Designing an antibody against a FeoA-like domain

How can an antibody hold a surface where acidic and basic side chains lie among nonpolar patches and exposed backbone? Covering nonpolar atoms releases water, but covering polar ones costs energy unless they find new partners. This is the challenge posed by our target, a bacterial ferrous iron transporter FeoA-like domain-containing protein.

Target: MSHVHARPLSDLQPGEEAIVAQVLATGRIRHRLLEMGFIRGARLKVEKLAPMGDPMELVIKGYHLSLRREEGQCILVEGGGQ

Starting antibody Fv: VH: QVQLQQSGPELVRPGASVKMSCKASGYTSTFPEIHWVKQRPGQALEWIGMIIRLVDRATLNQKFRGKATLNVDKSSNTAYMQLSSLTSEDSAVYYCARSYGGFLYWGQGTTLTVSS VL: DIQMTQSPASLSASVGETVTITCRASENVNNQLTWYQQKQGKSPQLLVYNANNLKEGVPSRFSGSGSGTQFSLKINSLQPEDFGGYFCQHRFMYPVTFGGGTKLEVK

Co-folded model of the target and the binder:
Amino acid sequence: MSHVHARPLSDLQPGEEAIVAQVLATGRIRHRLLEMGFIRGARLKVEKLAPMGDPMELVIKGYHLSLRREEGQCILVEGGGQ
Amino acid sequence: QVQLQQSGPELVRPGASVKMSCKASGYTSTFPEIHWVKQRPGQALEWIGMIIRLVDRATLNQKFRGKATLNVDKSSNTAYMQLSSLTSEDSAVYYCARSYGGFLYWGQGTTLTVSS
Amino acid sequence: DIQMTQSPASLSASVGETVTITCRASENVNNQLTWYQQKQGKSPQLLVYNANNLKEGVPSRFSGSGSGTQFSLKINSLQPEDFGGYFCQHRFMYPVTFGGGTKLEVK
């Protein structure tokens, strides 16, 4: 399975769903993102964007969290929901 | 507000390489990925690839692997694209663009002419 | 890759007419379809995102519709400034791809 088709989570708009394909960050940032639930295969939905597009509000594994758009650039996702 | 300023037109010989730039201004703290697009007359636009500033990672359209190389300079908010082994098929207008649910911000384009 | 098929390639119309441009995707792209206008010698300008949402500032005579694989851009009551190029683009997955374009010319 190729990740060349995956795009950054930061490219998603409100209402879109996706599946985590890869976390690009390393070290402490990677560890934090994995602890937040961004593991391969996790399903997520973007709920809304703050006024300047940052942070992103999303649901992952059934709970809400806020994610900085910069962090969202480090998470590749596949597919797209409704 | 957000502006993408591209480098000027290039006239180069076949076999050469060229490096063009795309400088973002008006927005520096949450810099989304920068995309590159090729436009030739009579043909559909082609997505070349994109680069993520934060992790300095590029994703290229397979069609442009070996042809295009994408880089970014974080300190100047400038993205670069190098095209190698140029042929007449590389003559085109090249745009950089910033995605925000679609390509909302476009540079003015860099015209590349490959002439023998 | 997802192929975008746009029609017509060119279209002649008069001011005041209504025109429709279509795009078909070879695979489901949900609603992740964008329409652009491009005047000769200029950069593209985003008109419609996510199939049917007008970008702020775009006149209401423009409307987008469709989902899945079939999409349309409709321009009601054409104005002189509406003549130019139009193309669609999906952003469902990489590589993103573009329709072949439609040149809208004054009759």

All structures and outcomes here come from computer prediction, and none has been confirmed by experiment. Numbering runs sequentially along each chain; antibody residues are marked heavy or light. Each step edits the template, the best design so far.

1. Problem: Heavy Glu33 sits near the like-charged target Asp11, and heavy Arg57 grazes target Gln22 and Leu24. Light Tyr94 hydrogen-bonds to target His5 and lies along His5 through Pro8. What do heavy E33P/R57G and light Y94W do? Solution: Predicted binding is greatly reduced, and the template stays. The model cannot place the antibody reliably, so the cause is uncertain; proline and glycine may disturb their loops, or tryptophan may not fit.

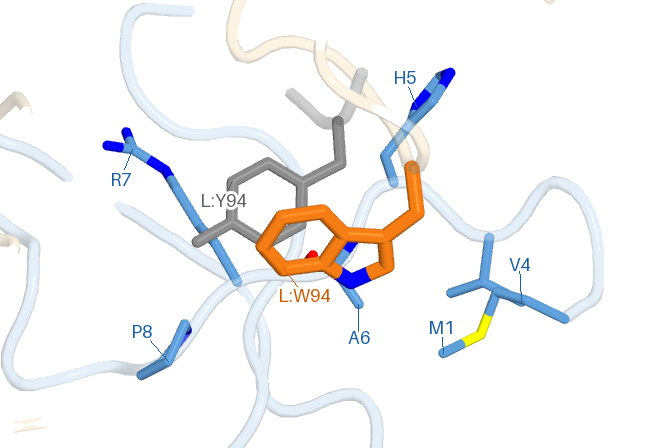
Light Y94W beside target His5 through Pro8, with the old side chain gray, the new one orange and target residues blue. Dashes in these pictures mark polar contacts in a single prediction; the text counts only contacts that most of the models share.

2. Problem: Heavy Arg57 hardly reaches the target, while heavy Ser99 and light Gln32 hydrogen-bond to target Asp11 and Arg7, respectively. How do heavy R57Y/S99F and light Q32N fare? Solution: Predicted binding is improved, and this becomes the template. Heavy Tyr57 covers target Leu24 and Leu76, heavy Phe99 rests against Asp11, and light Asn32 only brushes Arg7 and Glu16. Covering two leucines plausibly helps, even as light Arg91 loses its salt bridge to target Glu16.

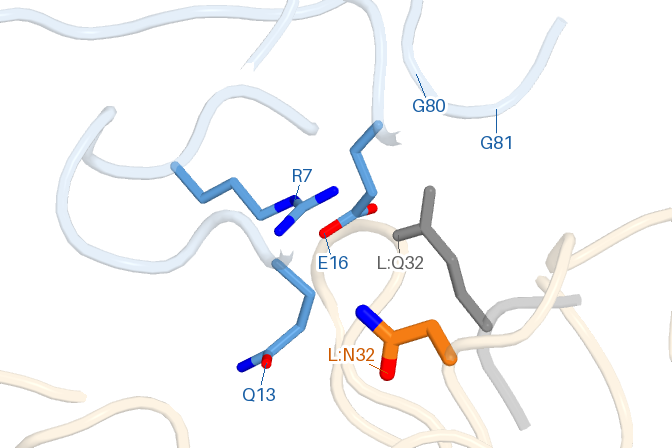
Light Q32N near target Arg7, Gln13 and Glu16.

3. Problem: Heavy Leu54 contacts target Glu70, and heavy Val55 meets Leu24 and Cys74. Light Phe92 lies against target Gly80 and Gly81, its backbone bonded to Arg7. What follows from heavy L54H/V55F and light F92Q? Solution: The design is much less likely to bind, by the model, and is dropped. No dependable arrangement emerges. Two rings may crowd a surface suited to compact aliphatic groups.

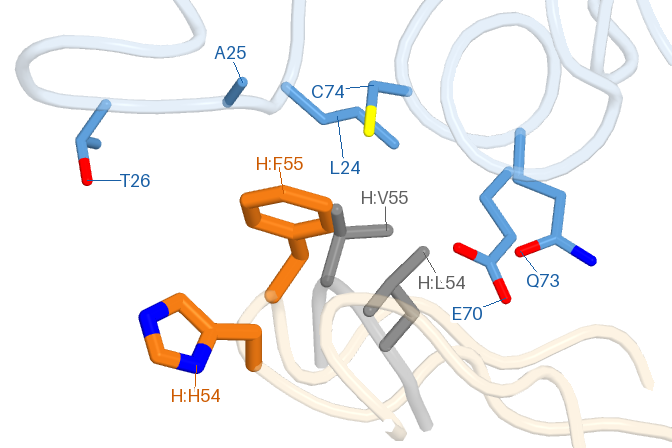
Heavy L54H/V55F near target Leu24, Glu70 and Cys74.

4. Problem: Heavy Thr30 hydrogen-bonds to target Glu70, heavy Tyr100 bonds to the Met52 backbone, and heavy Gly101 skims Met52, Gly53 and Arg69. What about heavy T30S/Y100E/G101N? Solution: Predicted binding is essentially unchanged, so the template stays. Heavy Ser30 only grazes Glu70, and the other two make no lasting contact. The lost bonds appear dispensable here, perhaps because water replaces them.

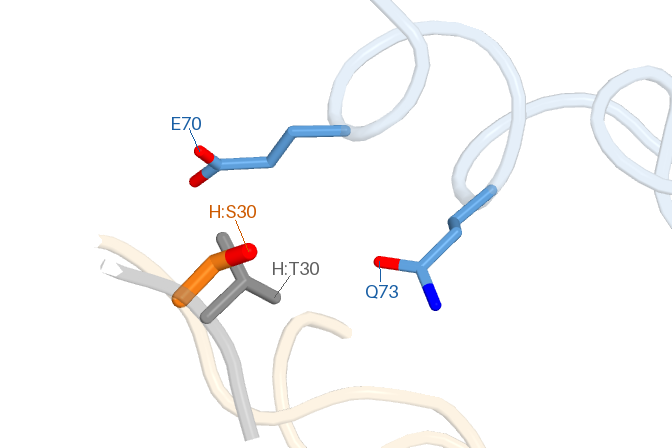
Heavy T30S beside target Glu70 and Gln73.

5. Problem: Heavy Phe99 rests on target Asp11, and light Glu27 has no regular partner. Light Tyr94 spans target His5, Arg7 and Pro8 and hydrogen-bonds to Asp11. How do heavy F99L and light E27S/Y94K compare? Solution: The calculation disfavors them, and they are discarded. Heavy Leu99 still meets Asp11, and light Ser27 stays free. Light Lys94 retains only the His5 contacts, suggesting that the ring's wider reach matters.

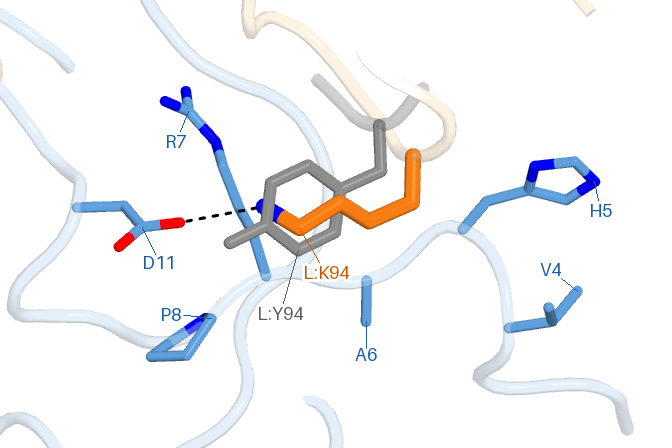
Light Y94K with target His5, Arg7, Pro8 and Asp11.

6. Problem: Heavy Tyr57 covers target Leu24 and Leu76. Light Arg91 and Phe92 bond to target Arg7 through their backbones; the former also bonds to Asp11's backbone, and the latter touches Gly80 and Gly81. What comes of heavy Y57A and light R91E/F92S? Solution: They are predicted to weaken binding sharply and are set aside. The complex is unresolved, but alanine probably uncovers the leucines, while glutamate may repel target Asp11 and Glu16.

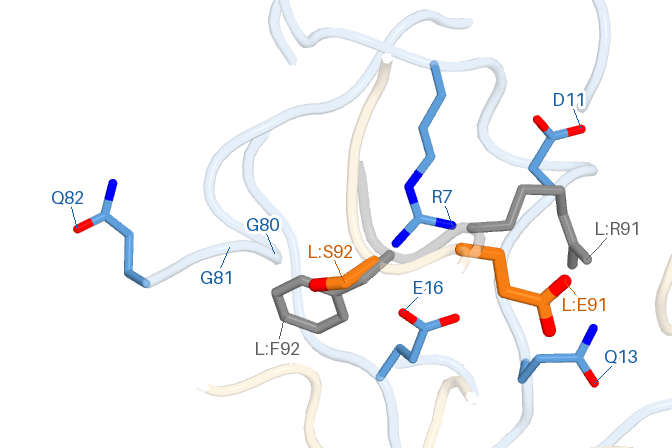
Light R91E/F92S laid onto the template's pose, near target Arg7, Asp11 and Glu16.

7. Problem: Heavy Thr28 and Pro32 make no consistent contact, while light Phe92 touches target Arg7, Gly80 and Gly81. What is the effect of heavy T28N/P32L and light F92R? Solution: The design is more likely to bind, by the model, and becomes the template. Light Arg92 keeps the backbone bond to Arg7 but leaves the glycines. Heavy Asn28 remains free, and heavy Leu32 brushes target Gln73. At target Glu70, heavy Phe31 gains packing as heavy Thr30 loses its hydrogen bond. Removing proline may let this loop settle differently.

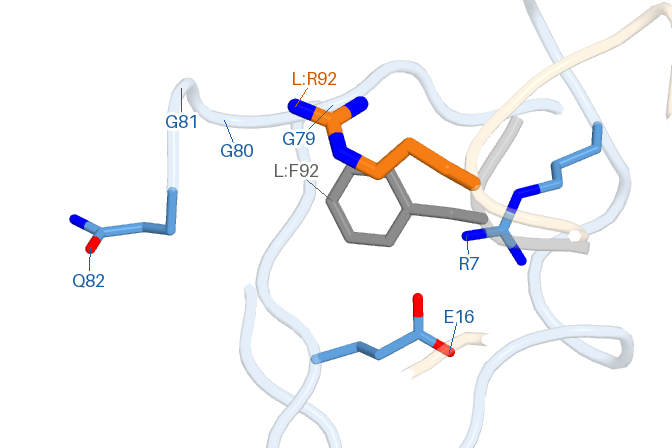
Light F92R near target Arg7, Gly80 and Gly81.

8. Problem: Heavy Phe99 meets target Asp11, heavy Tyr100 bonds to the Met52 backbone, and light Met93 lies against target His5. What happens with heavy F99K/Y100G and light M93K? Solution: Predicted binding falls steeply, and the template stands. Heavy Lys99 forms a salt bridge with Asp11 and light Lys93 still meets His5, but heavy Gly100 loses contact. The bridge may not repay the cost of dehydrating its charges, and glycine may loosen the loop.

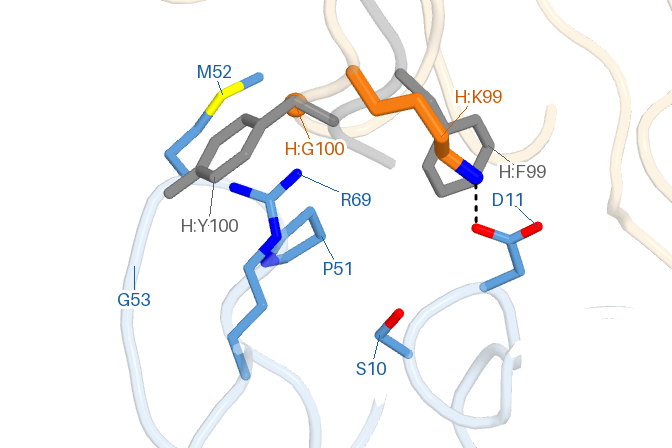
Heavy F99K/Y100G near target Asp11, Met52 and Arg69.

9. Problem: Heavy Gly101 and the framework residue light Tyr49 skim target Gln13, while light Asn32 now hydrogen-bonds to target Glu16. How do heavy G101F and light N32W/Y49L perform? Solution: The set is predicted to be harmful and is not kept. Heavy Phe101 reaches target Leu49 and Gly53, and light Leu49 still skims Gln13. Light Trp32 covers Glu16 without bonding to it, a possible penalty even though light Arg91 regains its salt bridge there.

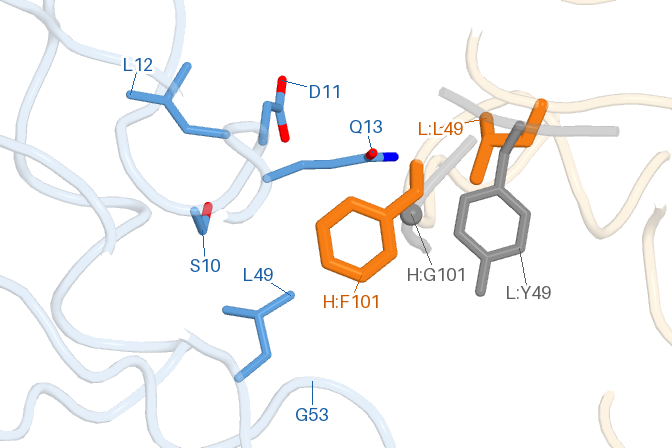
Heavy G101F and light Y49L near target Gln13, Leu49 and Gly53.

10. Problem: Heavy Phe99, heavy Tyr100 and light Met93 still engage target Asp11, Met52 and His5, respectively. What do heavy F99L/Y100G and light M93R bring? Solution: Predicted binding is reduced, so the template remains. Heavy Leu99 and light Arg93 preserve their contacts, while heavy Gly100 has none that persist. Since step 4 tolerates losing the Met52 bond, glycine's flexibility or the other edits are likelier causes.

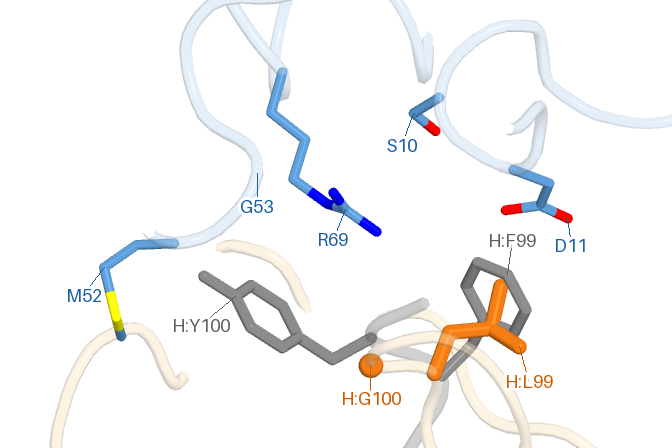
Heavy F99L/Y100G beside target Asp11, Met52 and Gly53.

11. Problem: Heavy Leu32 brushes target Gln73, heavy Phe99 rests on Asp11, and light Asn32 bonds to target Glu16. Where do heavy L32I/F99L and light N32T lead? Solution: The calculation disfavors this design, and it is left behind. Heavy Ile32 gains a backbone bond to Gln73, heavy Leu99 stays on Asp11, and light Thr32 scarcely reaches Glu16. As in step 9, light Arg91's restored salt bridge may not compensate for the lost asparagine bond, though F99L could also contribute.

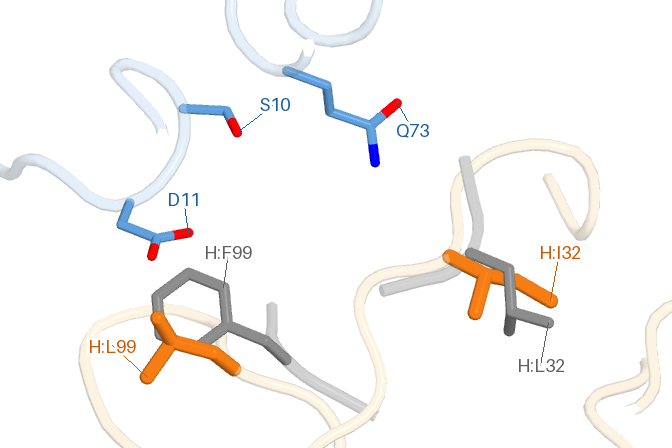
Heavy L32I/F99L near target Asp11 and Gln73.

12. Problem: Heavy Tyr57 covers target Leu24 and Leu76, heavy Tyr100 bonds to Met52, and heavy Gly101 grazes Gln13. What results from heavy Y57L/Y100S/G101R? Solution: Binding becomes far less likely, by the model, and the template holds. Without a trustworthy structure, no single edit can be blamed, although leucine may cover the nonpolar patch less well than a ring.

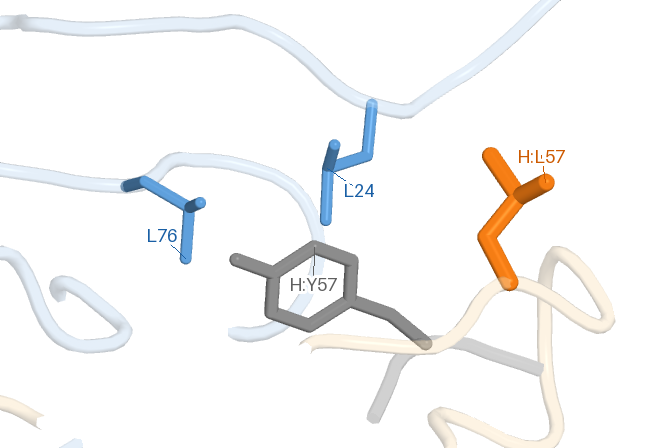
Heavy Y57L facing target Leu24 and Leu76.

13. Problem: Heavy Val55 meets target Leu24 and Cys74, and heavy Phe99 meets Asp11. Light Tyr94 runs along target His5 through Pro8 and bonds to Asp11. How do heavy V55D/F99Y and light Y94W turn out? Solution: They are predicted to be very harmful and are dropped. The model finds no convincing complex. Aspartate would put a charge against nonpolar atoms, and Y94W, shared with step 1, is also suspect.

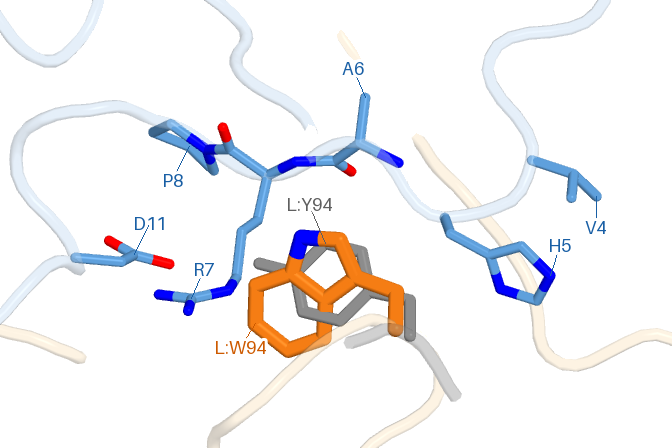
Light Y94W laid onto the template's pose, near target His5 through Pro8 and Asp11.

14. Problem: Heavy Leu54 contacts target Glu70, heavy Tyr57 covers the two leucines, and heavy Phe99 lies on Asp11. What do heavy L54I/Y57F/F99I change? Solution: They are predicted to weaken binding, leaving the template in place. Heavy Phe57 keeps both leucine contacts, but heavy Ile54 only grazes its neighbors, and heavy Ile99 trades Asp11 for a backbone bond to target Arg69. Branching close to the backbone may spoil the fit.

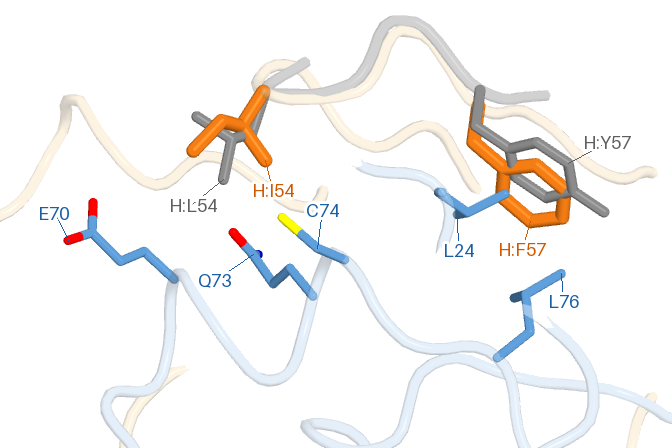
Heavy L54I/Y57F near target Leu24, Glu70, Cys74 and Leu76.

15. Problem: Heavy Phe31 lies against target Glu70 and Gln73, heavy Phe99 against Asp11, and heavy Gly101 skims Gln13. What do heavy F31S/F99S/G101R yield? Solution: The calculation favors them, giving a new template. Heavy Ser31 bonds to Gln73 through its backbone. Restored heavy Ser99 hydrogen-bonds to Asp11 and, through its backbone, to Arg69. Heavy Arg101 adds a backbone bond to Gln13 and reaches target Leu49 and Gly53. Polar partners probably suit this polar area, though credit is shared, and G101R also appears in step 12.

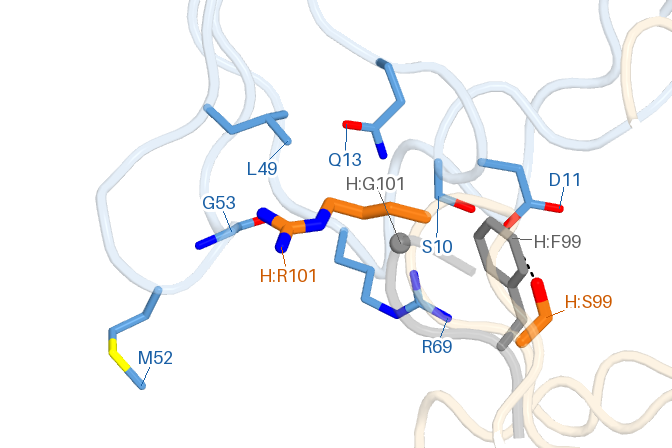
Heavy F99S/G101R near target Asp11, Gln13, Leu49 and Arg69.

16. Problem: Heavy Glu33 remains near target Asp11, heavy Tyr100 engages Met52 and Arg69, and light Met93 meets target His5. What is the result of heavy E33I/Y100G and light M93I? Solution: Predicted binding is reduced, and the template stays. Heavy Ile33 removes the like-charge pairing and contacts target Pro8 and Gln73, but heavy Gly100 and light Ile93 make only glancing contacts. Heavy Ile52, Val55 and Arg101 each lose a contact, suggesting a looser fit overall.

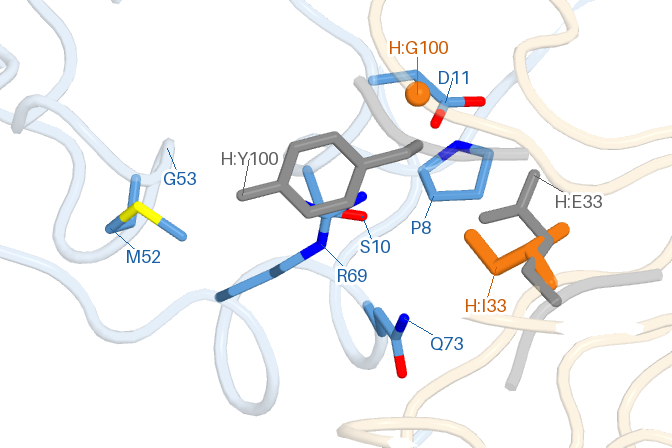
Heavy E33I/Y100G near target Pro8, Asp11, Arg69 and Gln73.

The best design comes from step 15. It carries heavy T28N/F31S/P32L/R57Y/G101R and light Q32N/F92R, and its predicted binding is far better than the start's, with a confidently modelled interface.

Final design: VH: QVQLQQSGPELVRPGASVKMSCKASGYNSTSLEIHWVKQRPGQALEWIGMIIRLVDYATLNQKFRGKATLNVDKSSNTAYMQLSSLTSEDSAVYYCARSYRGFLYWGQGTTLTVSS VL: DIQMTQSPASLSASVGETVTITCRASENVNNNLTWYQQKQGKSPQLLVYNANNLKEGVPSRFSGSGSGTQFSLKINSLQPEDFGGYFCQHRRMYPVTFGGGTKLEVK

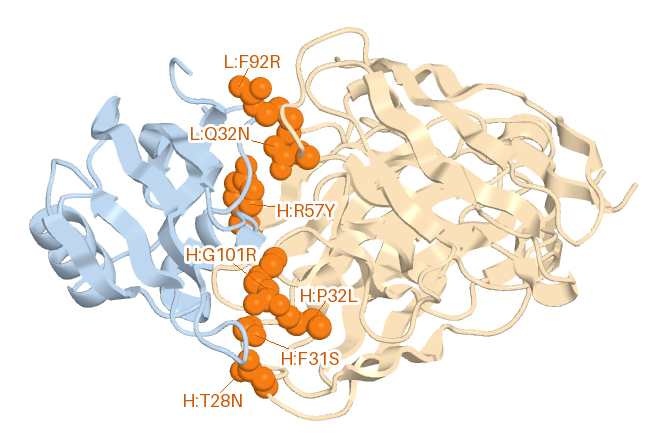
The final complex, with the target pale blue, the antibody pale orange and side chains that differ from the start as orange spheres.

What does this target want? Since edits always come in groups, the lessons are inferences. The predictions favor tyrosine at light 94 along target His5 through Pro8, with light Met93 beside His5 and light positions 91 and 92 offering backbone bonds to Arg7. On target Leu24, Cys74 and Leu76, they favor compact heavy Val55 and aromatic heavy Tyr57, with heavy Leu54 alongside at Glu70.

The polar areas appear to suit small hydrogen-bonding residues: heavy Ser99 at target Asp11, heavy Ser31 at Gln73 and light Asn32 at Glu16. Long heavy Arg101 can reach target Leu49.

The predictions disfavor designs that replace light Tyr94 or Met93, put bulk or charge at heavy 55, remove the ring at heavy 57, place acid at light 91, or use glycine at heavy 100. Gaining a salt bridge or relieving a like-charge pairing does not by itself ensure better predicted binding.